# Minibinder variants against an ImmA/IrrE family metallo-endopeptidase

The target was an ImmA/IrrE family metallo-endopeptidase from Actinomycetaceae.

Target sequence: MYGVTVHFADLPGTLRGKYEATSNRIYLRRNLSNAQRISALAHELVHAQRNDHGPQSPEVEAHVNELAARLIITAQAFAEAETANGSDPLDLANALDVTPGIITSWQDHEVRCH

Starting binder sequence: MSLEEAIKKLEEFLEEKLIKFANEGKGAGITDKEADEIIEQFKKLKKKNPDNFARTVIKFILRRLEISEKRGKGEYKFPKKLVDFRNEIAEQ

In silico complex, binder last:
């Protein structure tokens, strides 16, 4: 049976998450905030769906983060958060319980689709 | 590929991984009572935010991973009741 498993691990450097394709495992850094955990797991799940092996280019990582952002934040939820909190990425990240990087990726995708 | 199609494919992938978590053997299981509580939590989260199933699944995975870590395990096994509940949702 095919699938992916998720594990807490001590990751090198500042890595918050890592997908390892050969074992089909996602590793999440210990002691992350809830926003960091949600964002990191979404990001690594996109890598898992894509079956990415090894390091990816900055362009691919940005694309993965855009997909992760759209996976965990609906357009309706984003619009409601903006109405309540304004458009500052830090305020939106707090309201939606994700990292500011996820908010920025969400906003960047919207700009390109116009 | 449209954004909506990409998100739908990701949601289908997440549902498949929910089944994988339920079938993965790693030791101590979850009781029938715990499975019922998890199903009720899914229903509450889906009712509160019905348009973001993927986020609900991600939060569920993280909660179960935290519980497993407190019990001395770093992995999570989904009970059969969660697999059955996931299949019920997918058929709607």
């Amino acid at each position: 049976m095919y699938g992916v498993t998720v594990h807490f691990a001590d990751l090198p450097g500042t890595l918050r998450g890592k997908y390892e394709a050969t074992s089909n495992r996602i590793y999440l850094r210990r002691n992350l905030s809830n926003a960091q955990r949600i964002s990191a797991l979404a990001h690594e799940l996109v890598h898992a769906q894509r079956n990415d092996h090894g390091p990816q280019s900055p362009e691919v990582e940005a694309h993965v983060n855009e997909l992760a952002a759209r996976l965990i934040i609906t357009a309706q939820a984003f619009a409601e958060a903006e109405t309540a909190n304004g458009s500052d990425p830090l305020d939106l990240a707090n309201a939606l319980d994700v990292t500011p990087g996820i908010i920025t990726s969400w906003q960047d995708h919207e700009v390109r689709c116009h | 590929m449209s954004l909506e199609e990409a998100i739908k494919k990701l949601e289908e992938f997440l549902e498949e991984k929910l089944i994988k978590f339920a079938n993965e053997g790693k030791g101590a299981g979850i009781t029938d009572k715990e499975a019922d509580e998890i199903i009720e939590q899914f229903k509450k989260l889906k009712k509160k935010n019905p348009d973001n199933f993927a986020r609900t699944v991600i939060k569920f995975i993280l909660r179960r991973l935290e519980i497993s870590e407190k019990r001395g395990k770093g992995e999570y096994k989904f009970p059969k009741k969660l697999v059955d509940f996931r299949n019920e949702i997918a058929e709607q």

All structures and binding effects described here were predicted by computation, and none was measured.

## Variant 1: E69L

In the starting binder, the first reference, Glu69 on helix 3 lay against target Phe8 and formed a salt bridge with target Arg30. With E69L in place, the binder was predicted to underperform the reference. No reliable bound arrangement emerged. Leucine could plausibly cover an aromatic ring but cannot pair with arginine, so the lost charge probably mattered.

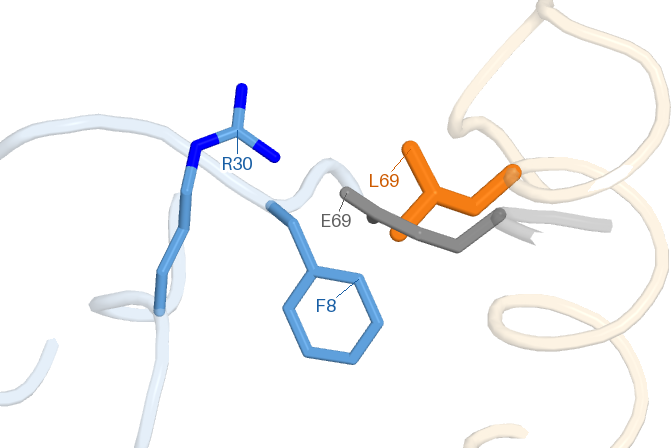
E69L beside target Phe8 and Arg30, with the old side chain gray, the new one orange and target residues blue. In every panel, a dashed line is a polar contact in that particular model; the description keeps to bonds found in a majority of the models.

## Variant 2: L10V

Binder Leu10, on helix 1, touched target Val46 and Gln49. Per the model, L10V probably boosted affinity. Valine kept target Gln49 and exchanged Val46 for Leu71, while binder Leu3 and Ala6 reached target Leu67. The shorter side chain may have let the helix settle differently. This variant became the reference.

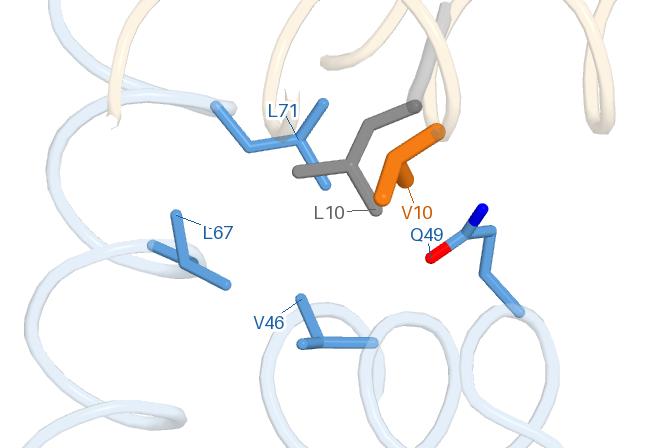
L10V with target Val46, Gln49, Leu67 and Leu71.

## Variant 3: E69K

The binder was altered by E69K, again replacing the glutamate that met target Phe8 and Arg30. Its predicted grip was thereby greatly loosened, and its position on the target became uncertain. Lysine would put a positive charge beside the arginine. Together with E69L, this suggested that removing the acid was costly and reversing its charge more so.

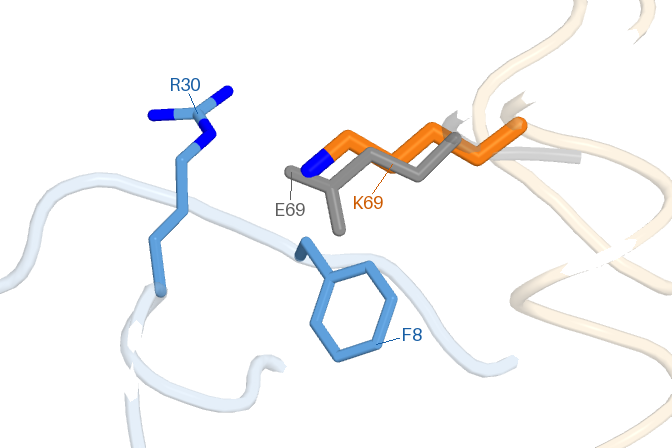
E69K with target Phe8 and Arg30.

## Variant 4: L14Y

L14Y replaced a helix 1 leucine that rested on target Leu45. The prediction: a worse binder. The complex could not be modelled with confidence, so the cause was unclear, though tyrosine's larger ring and polar hydroxyl may have fitted this hydrophobic spot poorly.

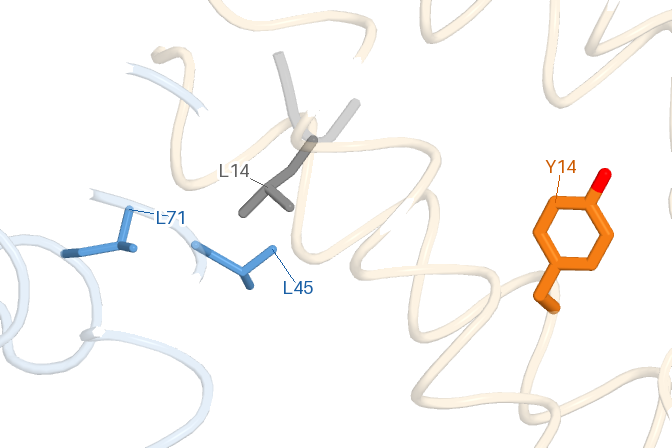
L14Y laid onto the earlier design's pose, with target Leu45 and Leu71.

## Variant 5: D51N, N52L and R86L

Binder Asp51 and Asn52, in the loop before helix 3, only grazed target Thr74, and Arg86 on binder helix 4 had no lasting contact. The variant with D51N, N52L and R86L was expected to bind far more tightly than the reference.

The binder shifted on the target. Its Asn51 hydrogen-bonded to target Gln76, its Phe53 met target Ile73 and Thr74, and its Arg55 gained a hydrogen bond to the backbone of target Asp97. Binder Leu3 lost its contacts, Leu52 found no steady partner, and Leu86 merely brushed target Leu45 and Leu71. Better seating of the loop may explain the gain, but no single mutation could be credited. All three were carried forward in the new reference.

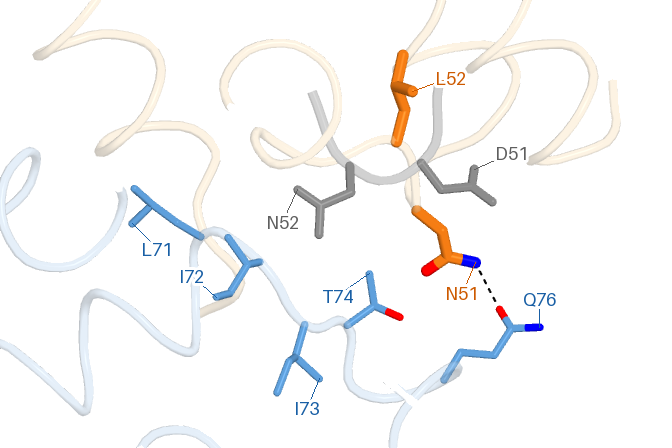
D51N and N52L with target Leu71, Ile72, Ile73, Thr74 and Gln76.

## Variant 6: A54E, L62V and K80R

The binder's loop residue Ala54 touched target Leu71, its Leu62 on helix 3 sat against target Arg37, Ile38 and Leu41, and its Lys80 on helix 4 met target Met1 and Gln49. With A54E, L62V and K80R in place, the modelled binder appeared to fall far short of the reference. It had no dependable placement. A charge beside target Leu71 or a shortened side chain in the helix 3 patch could each have been responsible.

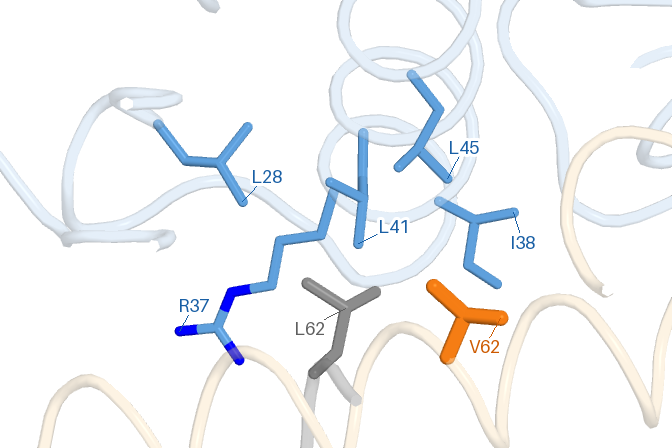
L62V laid onto the earlier design's pose, with target Arg37, Ile38 and Leu41.

## Variant 7: F78V

Phe78, on the binder's strand, formed a backbone hydrogen bond with target Val4 and nestled against target Val4, Val6 and Leu45. Per the model, F78V probably left affinity about the same. Valine kept the backbone bond but lost the packing, while binder Ala90 gained a backbone hydrogen bond to target Arg70. Either strand pairing mattered more than the ring or changes elsewhere compensated. The reference kept Phe78.

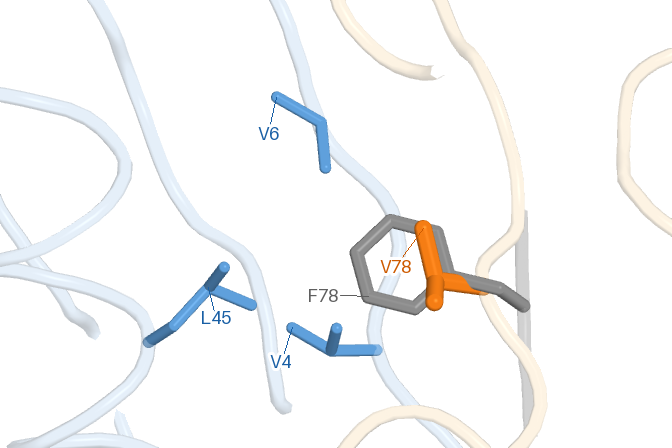
F78V with target Val4, Val6 and Leu45.

## Variant 8: E66D, F78H and N87T

Binder Glu66 on helix 3 formed a salt bridge with target Arg37, and binder Phe78 paired with target Val4. On helix 4, binder Asn87 hydrogen-bonded to the backbone of target Leu45 and touched target Gln49. The binder was altered by E66D, F78H and N87T, and its computed grip was thereby much loosened.

Asp66 preserved the salt bridge, but His78 lost the strand pairing and Thr87 kept only packing contacts. Binder Asn51 also left target Gln76. The missing hydrogen bonds seemed a likelier cause than the shorter acid.

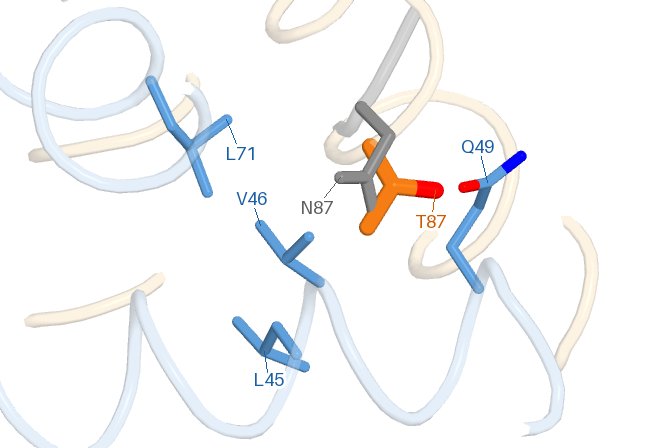
N87T with target Leu45, Val46, Gln49 and Leu71.

## Variant 9: E75L, K80L and E91W

E75L replaced a loop residue touching target His7, and K80L the lysine beside target Met1 and Gln49. E91W replaced a helix 4 glutamate that shared a backbone hydrogen bond with target Arg70 and touched target Trp106. The prediction: a far worse binder.

Leu75 met target Thr5 and His7, Leu80 met target Val4, and Trp91 spread over target Glu66, Leu67, Arg70 and His109. However, the backbone bond at binder position 91 vanished, as did the bond from binder Asn51 to target Gln76. Added hydrophobic surface apparently did not make up for these losses.

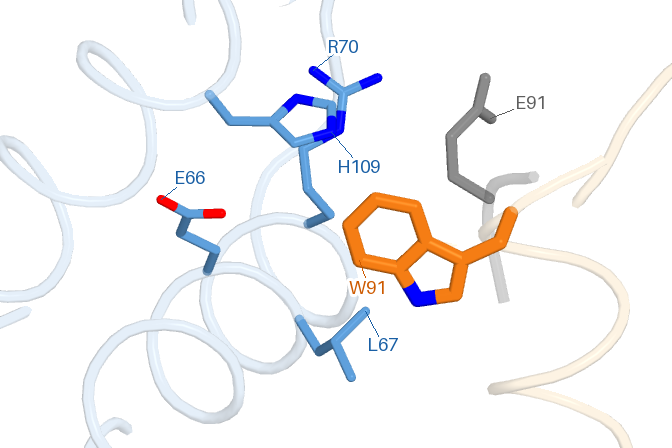
E91W, with the old binder laid onto the new pose, beside target Glu66, Leu67, Arg70 and His109.

## Variant 10: L65D, E69Q and K77F

Binder Leu65 on helix 3 covered target Val6, His7 and Phe8, binder Glu69 paired with target Arg30, and Lys77 on the binder's strand touched target Gly3 and Thr5. The variant with L65D, E69Q and K77F was expected to bind far less tightly than the reference. No convincing complex resulted. Burying aspartate against the target strand would probably be costly, and neutral glutamine could not maintain the salt bridge, though these effects were not separated.

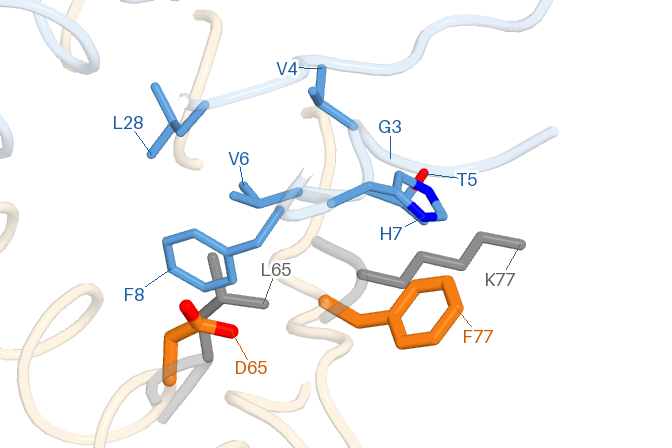
L65D and K77F with target Gly3 through Phe8 and Leu28.

## Variant 11: N51Q, L65V and A90L

Binder Asn51 bonded to target Gln76, binder Leu65 covered the target strand, and Ala90 on binder helix 4 touched target Arg70 and Leu71. With N51Q, L65V and A90L in place, the binder was predicted to underperform the reference by a wide margin.

Gln51 bonded instead to the backbone of target Arg70, Val65 kept the same partners, and Leu90 met target Gln49 and Leu71. Binder Phe53 and Arg55 lost the contacts gained in variant 5, suggesting that the loop had been unseated.

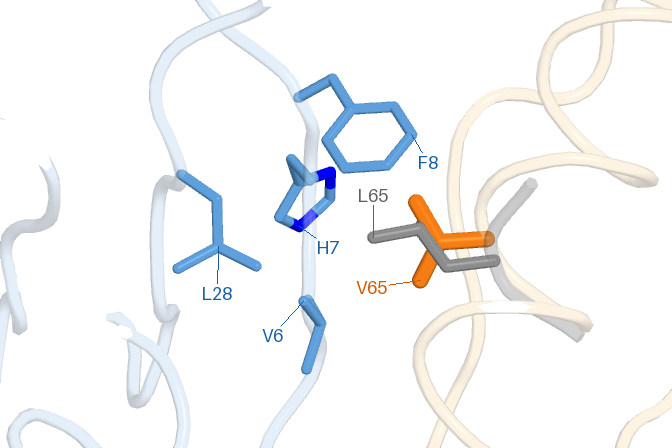
L65V with target Val6, His7, Phe8 and Leu28.

## Variant 12: A54S, K80V and D84T

Binder Ala54 rested on target Leu71, binder Lys80 met target Met1 and Gln49, and Asp84 on binder helix 4 skimmed that same glutamine. Per the model, A54S, K80V and D84T together probably lowered affinity sharply.

Ser54 and Thr84 kept the old contacts, and Val80 moved to target Tyr2 and Gly3. These modest changes did not explain so large a drop, although the binder's loop again lost contacts with target Gln76 and Ile73.

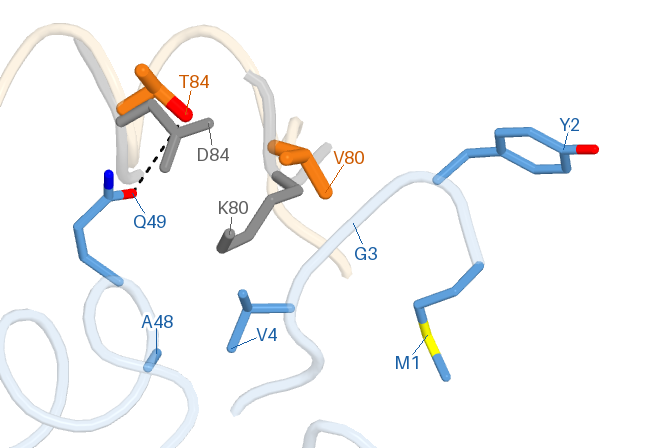
K80V and D84T with target Met1, Tyr2, Gly3 and Gln49.

## Variant 13: A54W, R55W and E91L

Binder Arg55 on helix 3 hydrogen-bonded to the target backbone at Leu71, Ile72, Leu96 and Asp97, and formed a salt bridge with that aspartate. Binder Ala54 touched target Leu71, and binder Glu91 bonded to target Arg70. The binder was altered by A54W, R55W and E91L. Its predicted grip was thereby severely loosened.

No trustworthy binding geometry remained. Tryptophan cannot reproduce arginine's charge or its fan of hydrogen bonds, and adjacent bulky rings may also have crowded the site.

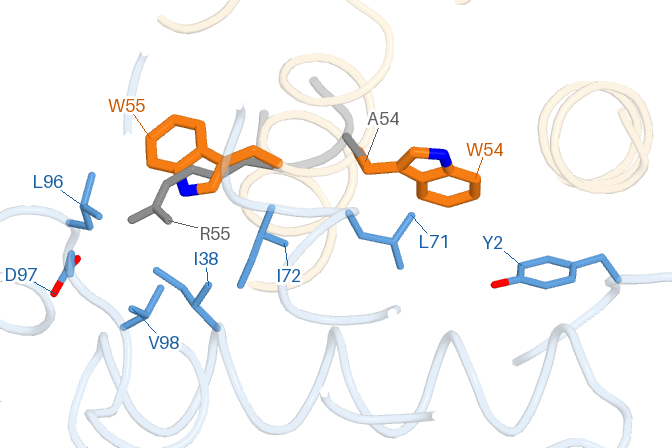
R55W and A54W with target Ile38, Leu71, Ile72, Leu96 and Asp97.

## Variant 14: A54G, I58L and F78V

A54G removed the methyl group touching target Leu71, and F78V the ring against target Val4, Val6 and Leu45. I58L reshaped a helix 3 side chain lodged among target Ile38, Leu41, Ala42, Leu45 and Leu71. The prediction: a worse binder.

Gly54 hardly reached target Leu71, Leu58 lost target Leu45 and Leu71, and Val78 maintained strand pairing. Because F78V alone had been neutral, the changes at binder positions 54 and 58 were the likelier cause.

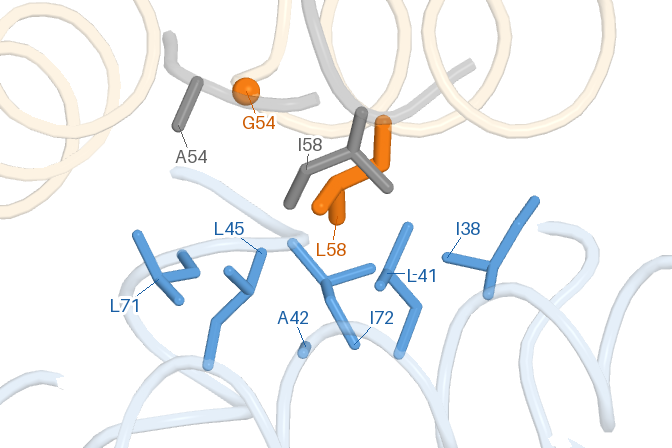
I58L and A54G with target Ile38, Leu41, Ala42, Leu45 and Leu71.

## Variant 15: I58E

Binder Ile58 occupied the hydrophobic patch around target Ile38, Leu41, Leu45 and Leu71. The I58E variant was expected to bind far less tightly than the reference. It could not be placed with any certainty, probably because glutamate would have to shed its water to sit among nonpolar side chains.

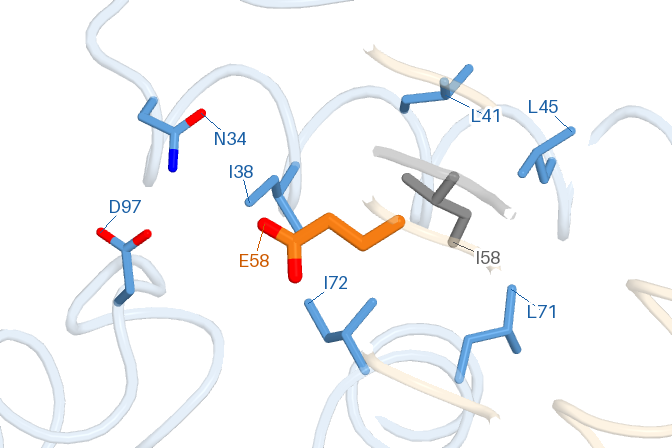
I58E laid onto the earlier design's pose, with target Ile38, Leu41, Leu45 and Leu71.

## Variant 16: F53S, Y76L and F78V

The binder's loop residue Phe53 lay on target Ile73 and Thr74, while its strand residues Tyr76 and Phe78 paired through their backbones with target Val6 and Val4, respectively. With F53S, Y76L and F78V in place, the modelled binder appeared to outbind the reference.

Ser53 hydrogen-bonded to the backbone of target Ile72, binder Asn51 gained a backbone bond to target Thr74, and the strand pairing survived. Binder Ile58 lost target Ala42 and Leu45. The new loop bonds may have outweighed the lost packing, but F53S and Y76L were never tested separately. This variant became the reference.

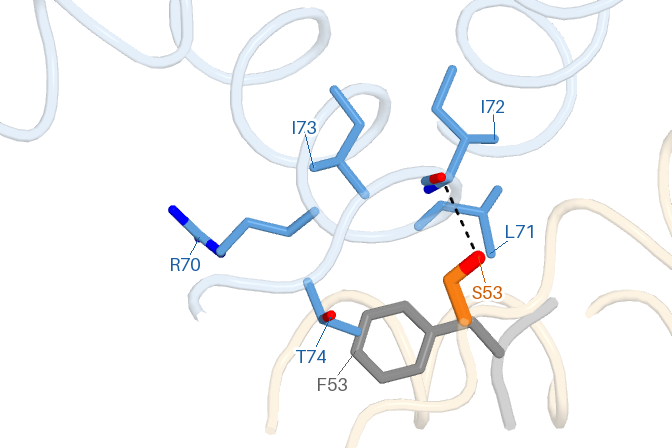
F53S with target Arg70 through Thr74.

## Variant 17: P50I, E66R and E75I

The binder's loop residue Pro50 grazed target Thr74, its Glu66 touched target Phe8 and paired with target Arg37, and its Glu75 met target His7. Per the model, P50I, E66R and E75I together probably made little difference to affinity.

Ile50 had no stable contact, Ile75 kept target His7, and Arg66 lost the salt bridge and only brushed target Phe8. Unless the other mutations compensated, this bridge mattered less than that of binder Glu69. The reference was unchanged.

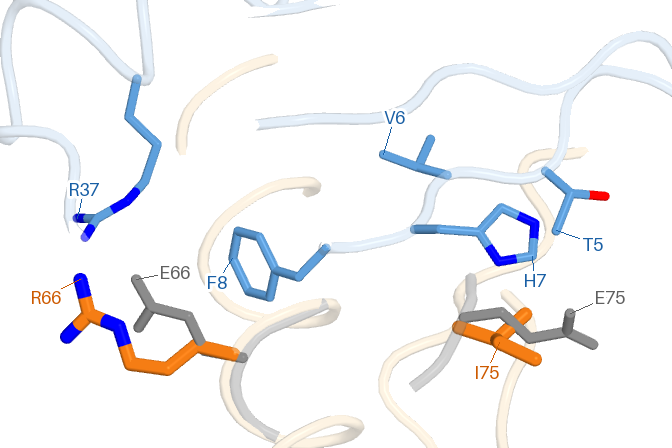
E75I and E66R with target His7, Phe8 and Arg37.

## Variant 18: R55K, V78L and P79L

Binder Arg55 bonded to the backbones of target Leu96 and Asp97 and paired with the latter's charge. Binder Val78 paired with target Val4, and the adjacent loop residue Pro79 skimmed target Gly3. The binder was altered by R55K, V78L and P79L, and its computed grip was thereby greatly loosened.

Lys55 kept the bond to target Leu96 but lost target Asp97. Leu78 added packing against target Val4 and Val6, Leu79 stayed peripheral, and binder Asn87 lost its bond to target Leu45. Positive charge alone may not have replaced arginine's hydrogen-bonding geometry, though losing proline's rigidity could also have hurt.

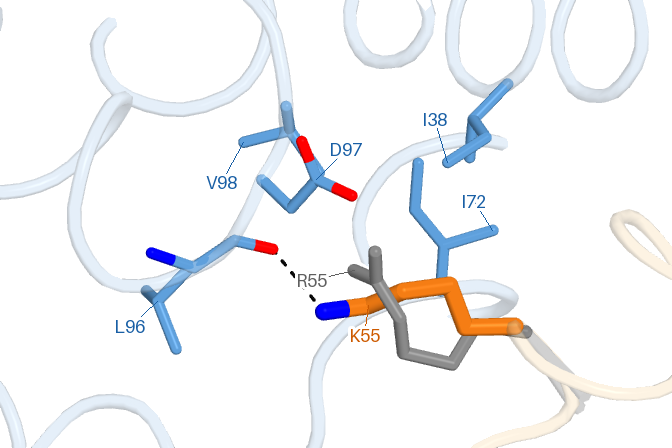
R55K with target Ile38, Ile72, Leu96 and Asp97.

## The final design

Variant 16 was the best overall, with a confidently modelled interface and far better predicted binding than the start. It carried L10V, D51N, N52L, F53S, Y76L, F78V and R86L.

Final sequence: MSLEEAIKKVEEFLEEKLIKFANEGKGAGITDKEADEIIEQFKKLKKKNPNLSARTVIKFILRRLEISEKRGKGELKVPKKLVDFLNEIAEQ

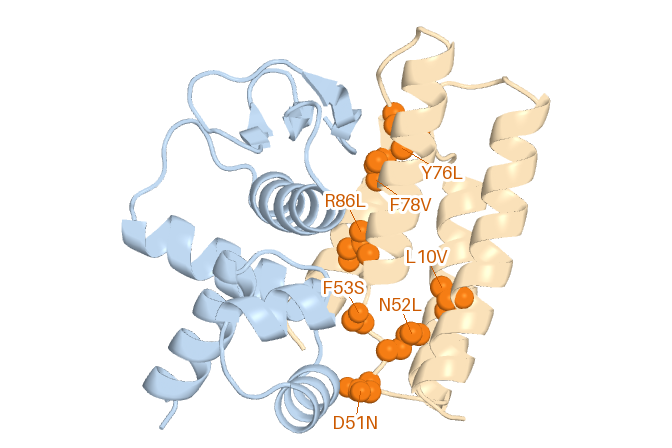
The final complex, with the target pale blue, the binder pale orange and side chains that differ from the start as orange spheres.

## What this target wanted from a binder

The predictions favored a hydrophobic face on binder helix 3, with Ile58 and Leu62 against target Ile38 and Leu41, and binder Leu65 over target Val6 to Phe8. Charged residues flanked that face: arginine at binder position 55 for target Leu96 and Asp97, and glutamate at 69 for target Arg30. The acid at binder position 66 seemed more dispensable.

They also favored small residues and hydrogen bonds in the preceding loop, where binder Asn51, Ser53 and Ala54 followed target Leu71 to Gln76. Binder positions 76 and 78 needed backbone pairing with target Val6 and Val4, but apparently no aromatic rings. On helix 4, binder Asn87 bonded to the backbone of target Leu45, while binder Leu86 and Ala90 covered target Leu71.

The clearest things to avoid, each predicted from single mutations, were an acid at binder position 58, loss or reversal of the charge at 69, and tyrosine at 14. Combined mutations argued more tentatively against replacing binder Arg55, placing acids at 54 or 65, and adding hydrophobic bulk at the expense of hydrogen bonds.